Reading mutations at a nanobody interface with a multiphosphoryl transfer protein

The target was a multiphosphoryl transfer protein from Lentisphaerota, possibly just one domain of it. The site was a largely helical surface where exposed hydrophobic side chains lay beside several acidic ones.

Target sequence: MSKTTSGIFEIINERGFHARPASLFVQQACVFDSKITVRNEATGDHADGKSLMSLLMLAAARGTKLTIVAEGTDAEEALQFLGEMIAKGFDEE

Starting nanobody: EVQLVESGGGLVQAGGSLRLSCVASGIILSQSRIAWYRQPPGNERDWVATILLGLTRYADSVKGRFTVSRDNAKNTLYLQMNSLEPEDTATYYCWDVKNSIWGQGTLVTVSS

Structure prediction before any mutation:
């Protein structure tokens, strides 16, 4: 059964959602079958969570809240993996 | 033929522990995306836990209480469930997402 689930996560690493975090996000997102959409809550812009260029165009700095929407049979799984990545600041200090 | 067989379910009092097993045949677990799901009575199946690419992840409702692990020699996935609550009552399944194969399920009942 396909599900839609979402969560709000804050960018906490100093350099924000730059090329390295975006690449890690895409790599993880592509493992899941679900459609992943990311919304920048400060600007209202949307991005395909599986597209590096789409994510980079969000220009999400530290402190930006992102809404991640996952839609598919593994949506809850995908949201937890992607959300945790953001919550840990992409393992950047 | 791919088969997933869950076992280890039963009746346990709140605060107790159980360990579930999912034995796979016809696939190699270490090379597959297999996850634990559960279906509470009268509800849809919910994700519980996954081991993927060396990472383990858990649904918020079970974090800190459940641990997923794998024994590659026995081709078996485990779910250690501690501090069980009545809300954990469900039929527990392991699921091969790519092949859309579910096990038969094992019933866990947690009484107050």
């Amino acid at each position: 059964m396909s599900k839609t689930t979402s969560g709000i996560f804050e960018i906490i690493n100093e350099r924000g959602f730059h090329a390295r975090p975006a690449s890690l996000f895409v790599q993880q997102a592509c493992v899941f079958d679900s459609k992943i959409t990311v919304r920048n809550e400060a600007t209202g812009d949307h991005a395909d969570g599986k597209s590096l260029m789409s994510l980079l165009m969000l220009a999400a700095a530290r402190g930006t809240k992102l809404t991640i929407v996952a839609e598919g049979t593994d949506a809850e799984e995908a949201l937890q993996f992607l959300g945790e990545m953001i919550a840990k600041g992409f393992d950047e200090e | 033929e791919v088969q997933l067989v869950e076992s280890g379910g039963g009746l346990v009092q709140a605060g107790g522990s159980l360990r579930l097993s999912c034995v796979a045949s016809g696939i190699i677990l270490s090379q597959s995306r297999i996850a634990w799901y559960r279906q509470p009575p009268g509800n849809e199946r919910d994700w519980v836990a996954t081991i993927l690419l060396g990472l383990t992840r858990y649904a918020d409702s079970v974090k800190g209480r459940f641990t997923v692990s794998r024994d590659n020699a026995k081709n078996t996935l485990y779910l250690q469930m501690n501090s069980l609550e009545p809300e954990d009552t469900a039929t527990y399944y392991c699921w091969d997402v790519k092949n859309s194969i579910w096990g038969q399920g094992t019933l866990v009942t947690v009484s107050s």

Residues are numbered sequentially along each chain, without an antibody numbering scheme. All structures and binding outcomes here came from computation, and nothing was measured.

At the start, the binder's CDR2 loop covered the target's V31, F81 and E84, while R33 in CDR1 reached the target's D74. From the framework, the binder's W47 lay against the target's E76, E77 and Q80. Each variant was made from the best design so far, called the baseline, and compared with it.

The first variant changed T to R at position 50 and Y to H at position 58, both in CDR2. T50 had hydrogen-bonded to the target's E77 and touched F81, while Y58 only grazed Q80. With these mutations, the target was predicted to be held more weakly. The variant could not be placed reliably on the target. Arginine may have been too long for the threonine's space, although the two mutations were not tested separately.

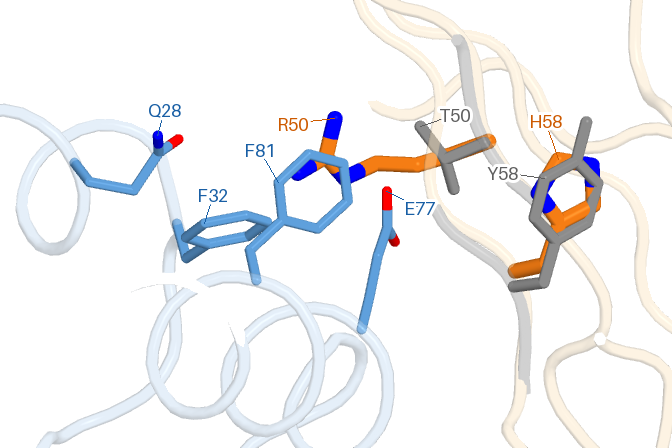
T50R and Y58H laid onto the baseline pose, with old side chains in gray, new ones in orange and the target's Q28, F32, E77 and F81 in blue. The close-ups each come from a single predicted structure, whose polar contacts are dashed; the description keeps to bonds found in a majority of the models.

Next came L to Y at position 52 in CDR2, where leucine had rested against the target's V31 and F81. This variant was predicted to bind less avidly than the baseline. Its placement was uncertain, so no new contacts could be read. Tyrosine can suit a hydrophobic patch, but apparently did not with the loop as it then stood.

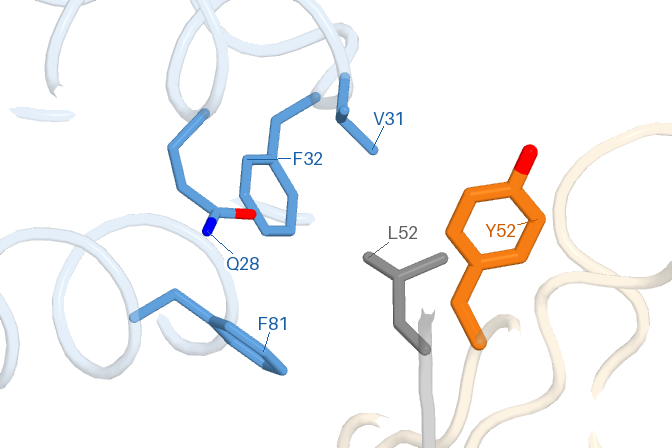
L52Y laid onto the baseline pose, near the target's Q28, V31, F32 and F81.

In CDR1, R was changed to H at position 33. The arginine had formed a salt bridge with the target's D74 and a hydrogen bond to the backbone of V31. With histidine installed, the nanobody was predicted to be an inferior binder, and no dependable complex emerged. Histidine is shorter and mostly uncharged, so it probably could not replace those interactions.

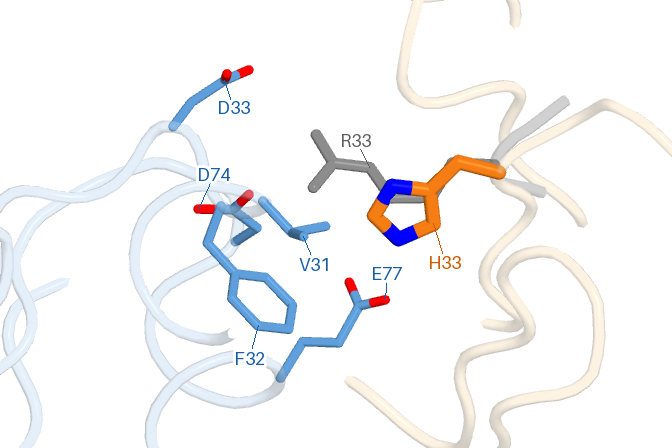
R33H laid onto the baseline pose, near the target's V31, F32, D74 and E77.

Another variant changed L to F at position 52, again replacing the leucine that met the target's V31 and F81. The modelled hold on the target was weaker, and the binding orientation was unresolved. Since phenylalanine lacks tyrosine's hydroxyl, that group alone was unlikely to explain the earlier result.

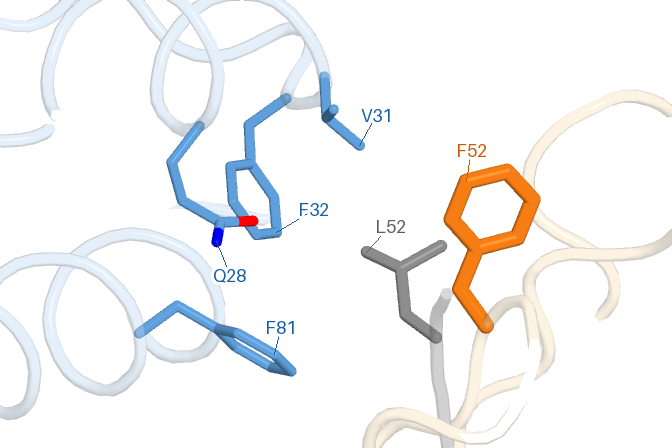
L52F laid onto the baseline pose, near the target's Q28, V31, F32 and F81.

Further along CDR2, R was changed to V at position 57. The arginine had lain against the target's F81 and E84, with its positive charge close to K88. The valine variant was expected to bind more avidly, and it became the baseline. V57 kept contact with F81 and E84 and added Q80, so the gain plausibly came from compact packing and relief of charge repulsion. Elsewhere, the binder's L55 reached F81, and its D60 formed a backbone hydrogen bond to the target's E76 despite their like charges. The binder's D46 lost a salt bridge to the target's K3, and T50 lost contact with F81.

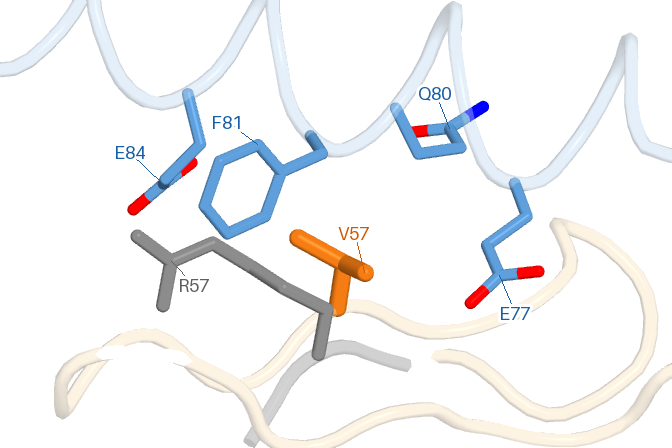
R57V beside the target's E77, Q80, F81 and E84.

The following variant combined Q to E at position 31 in CDR1 with V back to R at position 57. Q31 had made no steady contact, whereas V57 sat against the target's Q80, F81 and E84. With both installed, the nanobody was computed to be a poorer binder, and it had no well-defined placement. This agreed with a preference for valine at 57, though the added glutamate may also have mattered.

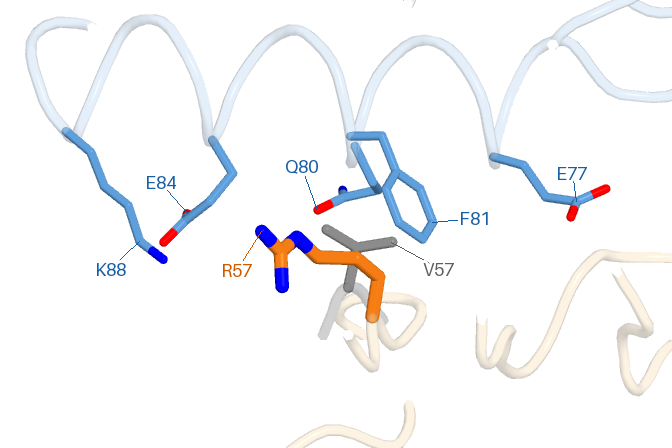
V57R, one of the two mutations, beside the target's E77, Q80, F81, E84 and K88.

Then R was changed to L at position 33. In this baseline, the arginine lay against the target's V31 and F32, hydrogen-bonded to the V31 backbone, and formed salt bridges with D74 and E77. The target was predicted to be held far more weakly, with no trustworthy pose. Leucine could offer hydrophobic contact, but neither the charge nor the side-chain hydrogen bonds that this spot seemed to need.

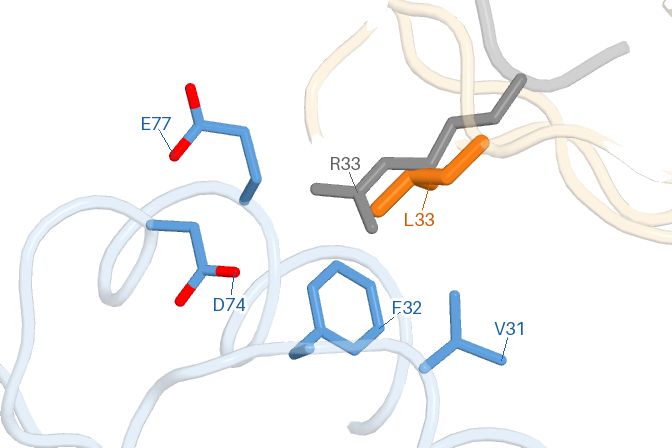
R33L beside the target's V31, F32, D74 and E77.

A double mutation changed T to H at position 50 and Y to K at position 58. T50 had been touching and hydrogen-bonding to the target's E77, and Y58 brushed Q80. This variant was expected to bind much less avidly than the baseline. Its contacts could not be established. Losing the threonine's hydrogen bond was a plausible cause, but could not be separated from losing the tyrosine.

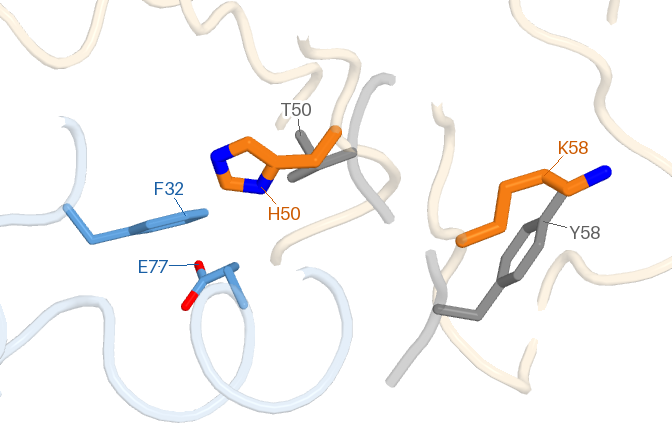
T50H and Y58K, shown with the target's F32 and E77.

Next, R was changed to Y at position 33, replacing the side chain that linked the target's V31, F32, D74 and E77. With tyrosine installed, the nanobody was predicted to be a greatly inferior binder, and its position on the target was unclear. Bulk and a hydroxyl were apparently no substitute for a flexible positive side chain.

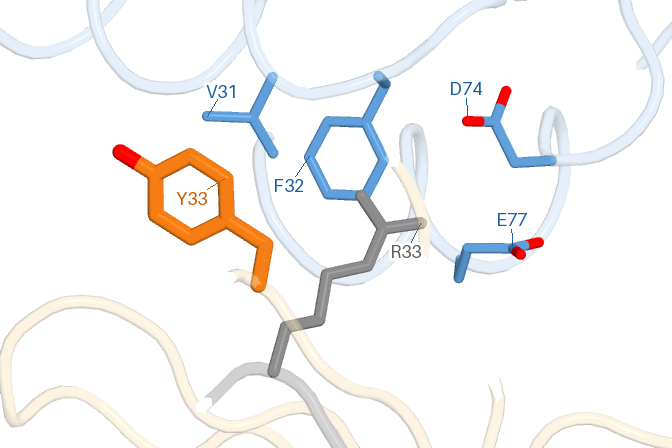
R33Y beside the target's V31, F32, D74 and E77.

A single mutation changed Y to I at position 58, where the tyrosine made only glancing contact with the target's Q80. The predicted hold was weaker, and no reliable pose was found. So marginal a contact did not explain the loss. The tyrosine may instead have supported the shape of CDR2.

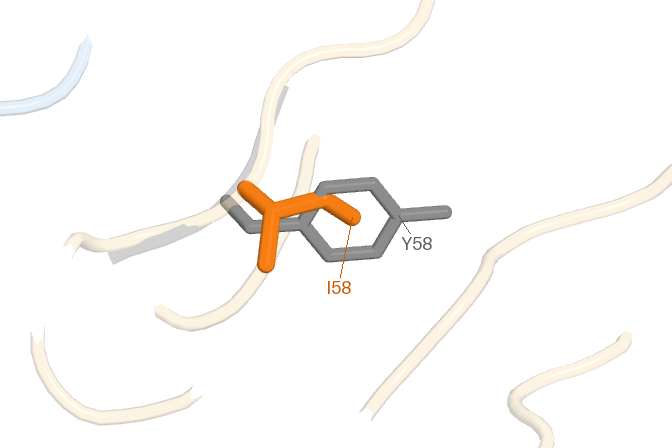
Y58I, with no target residue close enough to be drawn.

Then T was changed to D at position 50, removing the hydroxyl that bonded to the target's E77. The aspartate variant was expected to bind far less avidly, and it did not settle into a clear complex. It probably put one negative charge against another where there had been a hydrogen-bond donor. This showed that a change at position 50 alone could be costly in the predictions.

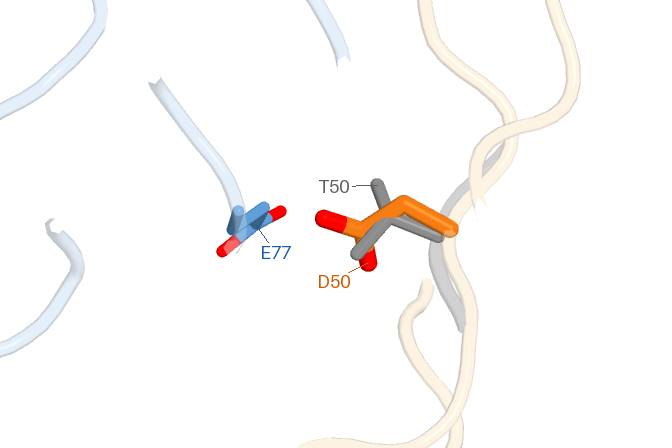
T50D laid onto the baseline pose, next to the target's E77.

Two CDR2 mutations followed together, L to Y at position 52 and L to I at position 55. Both leucines had been resting on the target's F81. With the pair installed, the nanobody was predicted to be a far superior binder, and it became the baseline. Y52 stayed on F81, while I55 touched F81, E84, M85 and K88. Broader coverage of that helix was a likely reason, but I55 was never tested alone. L52Y had been unfavorable in the starting design, so its effect seemed to depend on I55, V57 or both.

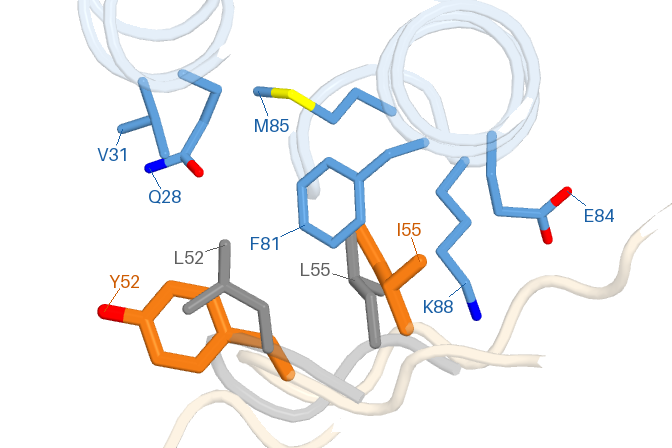
L52Y and L55I beside the target's Q28, V31, F81, E84, M85 and K88.

The next variant changed R to D at position 33. In the new baseline model, the arginine only skimmed the target's Q28, V31 and F32. The target was predicted to be held much more weakly, and the variant could not be positioned with confidence. Those light contacts did not account for the drop, but reversing the charge near the target's E77 could have introduced repulsion.

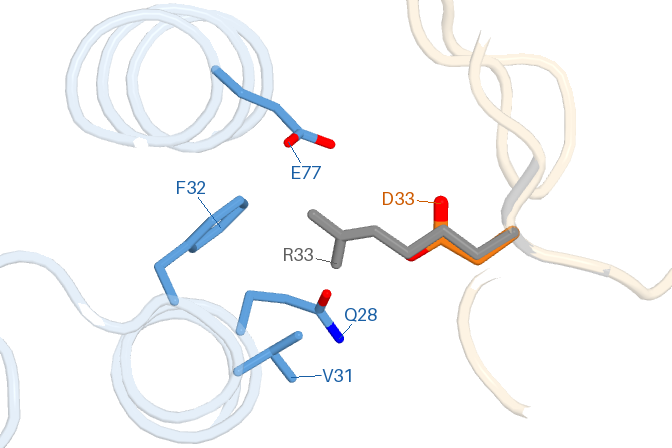
R33D laid onto the baseline pose, near the target's Q28, V31, F32 and E77.

In CDR3, N was changed to D at position 99, which had no lasting contact with the target. This variant was predicted to bind about as well as the baseline and was not kept. D99 also stayed clear of the target, probably explaining why its charge was tolerated. The binder's E44 lost contact with the target's M1 without evident cost.

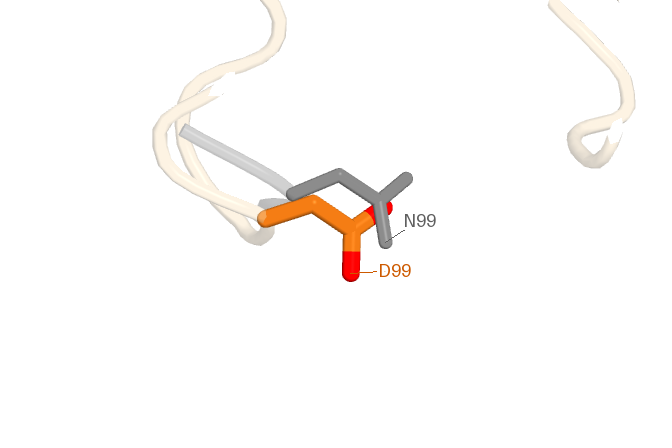
N99D, with no target residue near enough to show.

In CDR1, I was changed to T at position 28 and Q to S at position 31. Neither original residue had consistently touched the target. With both mutations installed, the nanobody was modelled as a roughly equivalent binder, and the baseline stayed unchanged. The smaller side chains made no steady contacts either, suggesting that these positions contributed little. The contact between the binder's E44 and the target's M1 again disappeared.

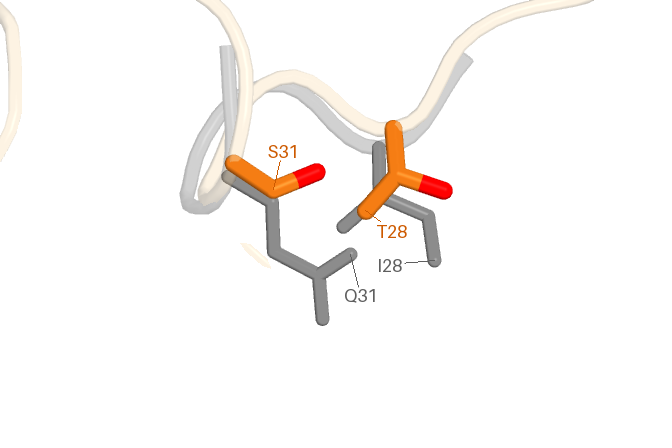
I28T and Q31S, with no target residue within drawing range.

Another CDR3 mutation changed V to G at position 97, where valine had made no persistent target contact. The target was predicted to be held more tightly, and this variant became the baseline. Glycine made no steady contact either, so the contacts did not explain the gain. Greater backbone freedom or reduced crowding within the binder was possible.

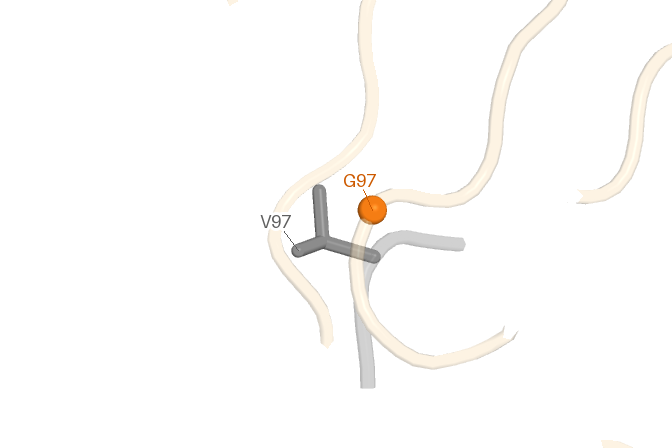
V97G, with no target residue close enough to appear.

At the end of CDR2, A was changed to N at position 59, which lightly touched the target's E76. The variant was expected to bind about as avidly as the baseline and was not carried forward. Asparagine likewise only grazed E76. The binder's D60 lost both its backbone hydrogen bond to E76 and its unfavorable closeness to that charge, changes that may have offset each other.

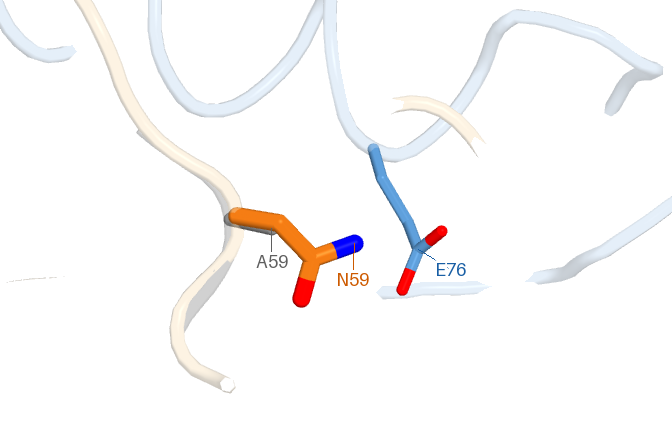
A59N beside the target's E76.

Then V was changed to Q at position 57, where valine lay against the target's Q80, F81 and E84. With glutamine installed, the nanobody was predicted to be a much poorer binder. Q57 touched the same three residues, but the binder's I55 lost the target's E84 and K88, and its E44 lost a hydrogen bond to the M1 backbone. New hydrogen bonds from the binder's R33, Y37 and R45 to the target's V31, E77 and K3, respectively, did not compensate. Like arginine, glutamine is long and polar, and it may have disturbed the close fit of CDR2.

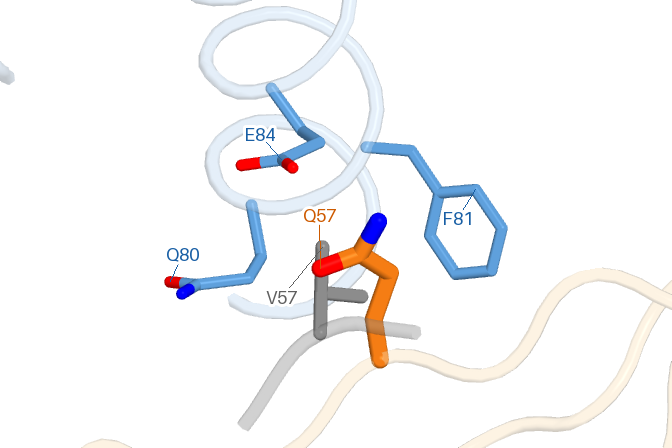
V57Q beside the target's Q80, F81 and E84.

The best design overall carried R57V, L52Y, L55I and V97G. It had a confidently modelled interface and was predicted to bind far better than the starting nanobody.

Final nanobody: EVQLVESGGGLVQAGGSLRLSCVASGIILSQSRIAWYRQPPGNERDWVATIYLGITVYADSVKGRFTVSRDNAKNTLYLQMNSLEPEDTATYYCWDGKNSIWGQGTLVTVSS

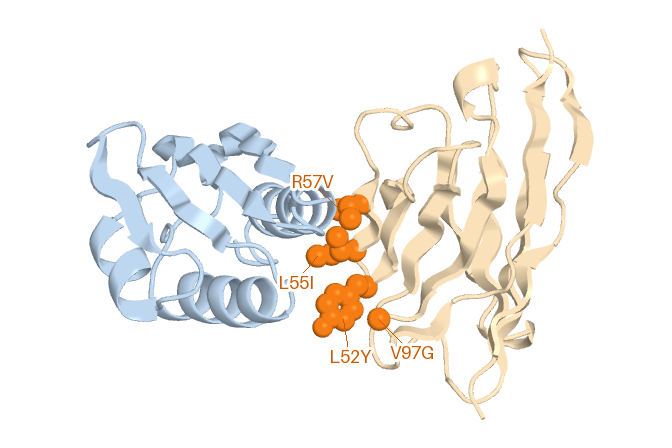
The final complex, with the target in pale blue, the binder in pale orange and side chains that differ from the start as orange spheres.

Overall, the predictions favored a hydrophobic CDR2 surface around the target's F81. In the binder, that meant compact valine at 57, with Y52 and I55 adopted as a pair and I55 extending to the target's E84 and K88. On the acidic side, they favored a long positive arginine at 33 and a small hydrogen-bonding threonine at 50, both engaging the target's E77 in the final model. The binder's W47, never varied, covered the target's E76, E77 and Q80. Tyrosine at 58 and glycine at 97 were also preferred, for reasons the contacts did not reveal.

The predictions argued against acidic side chains at binder positions 33 and 50, neutral replacements for R33, long polar residues at 57, and an aromatic residue at 52 in the otherwise unchanged starting loop. The mutations I28T with Q31S, A59N and N99D made little predicted difference. What the predictions favored for this target was snug nonpolar packing around F81, with positive charge and a hydrogen-bond donor facing E77.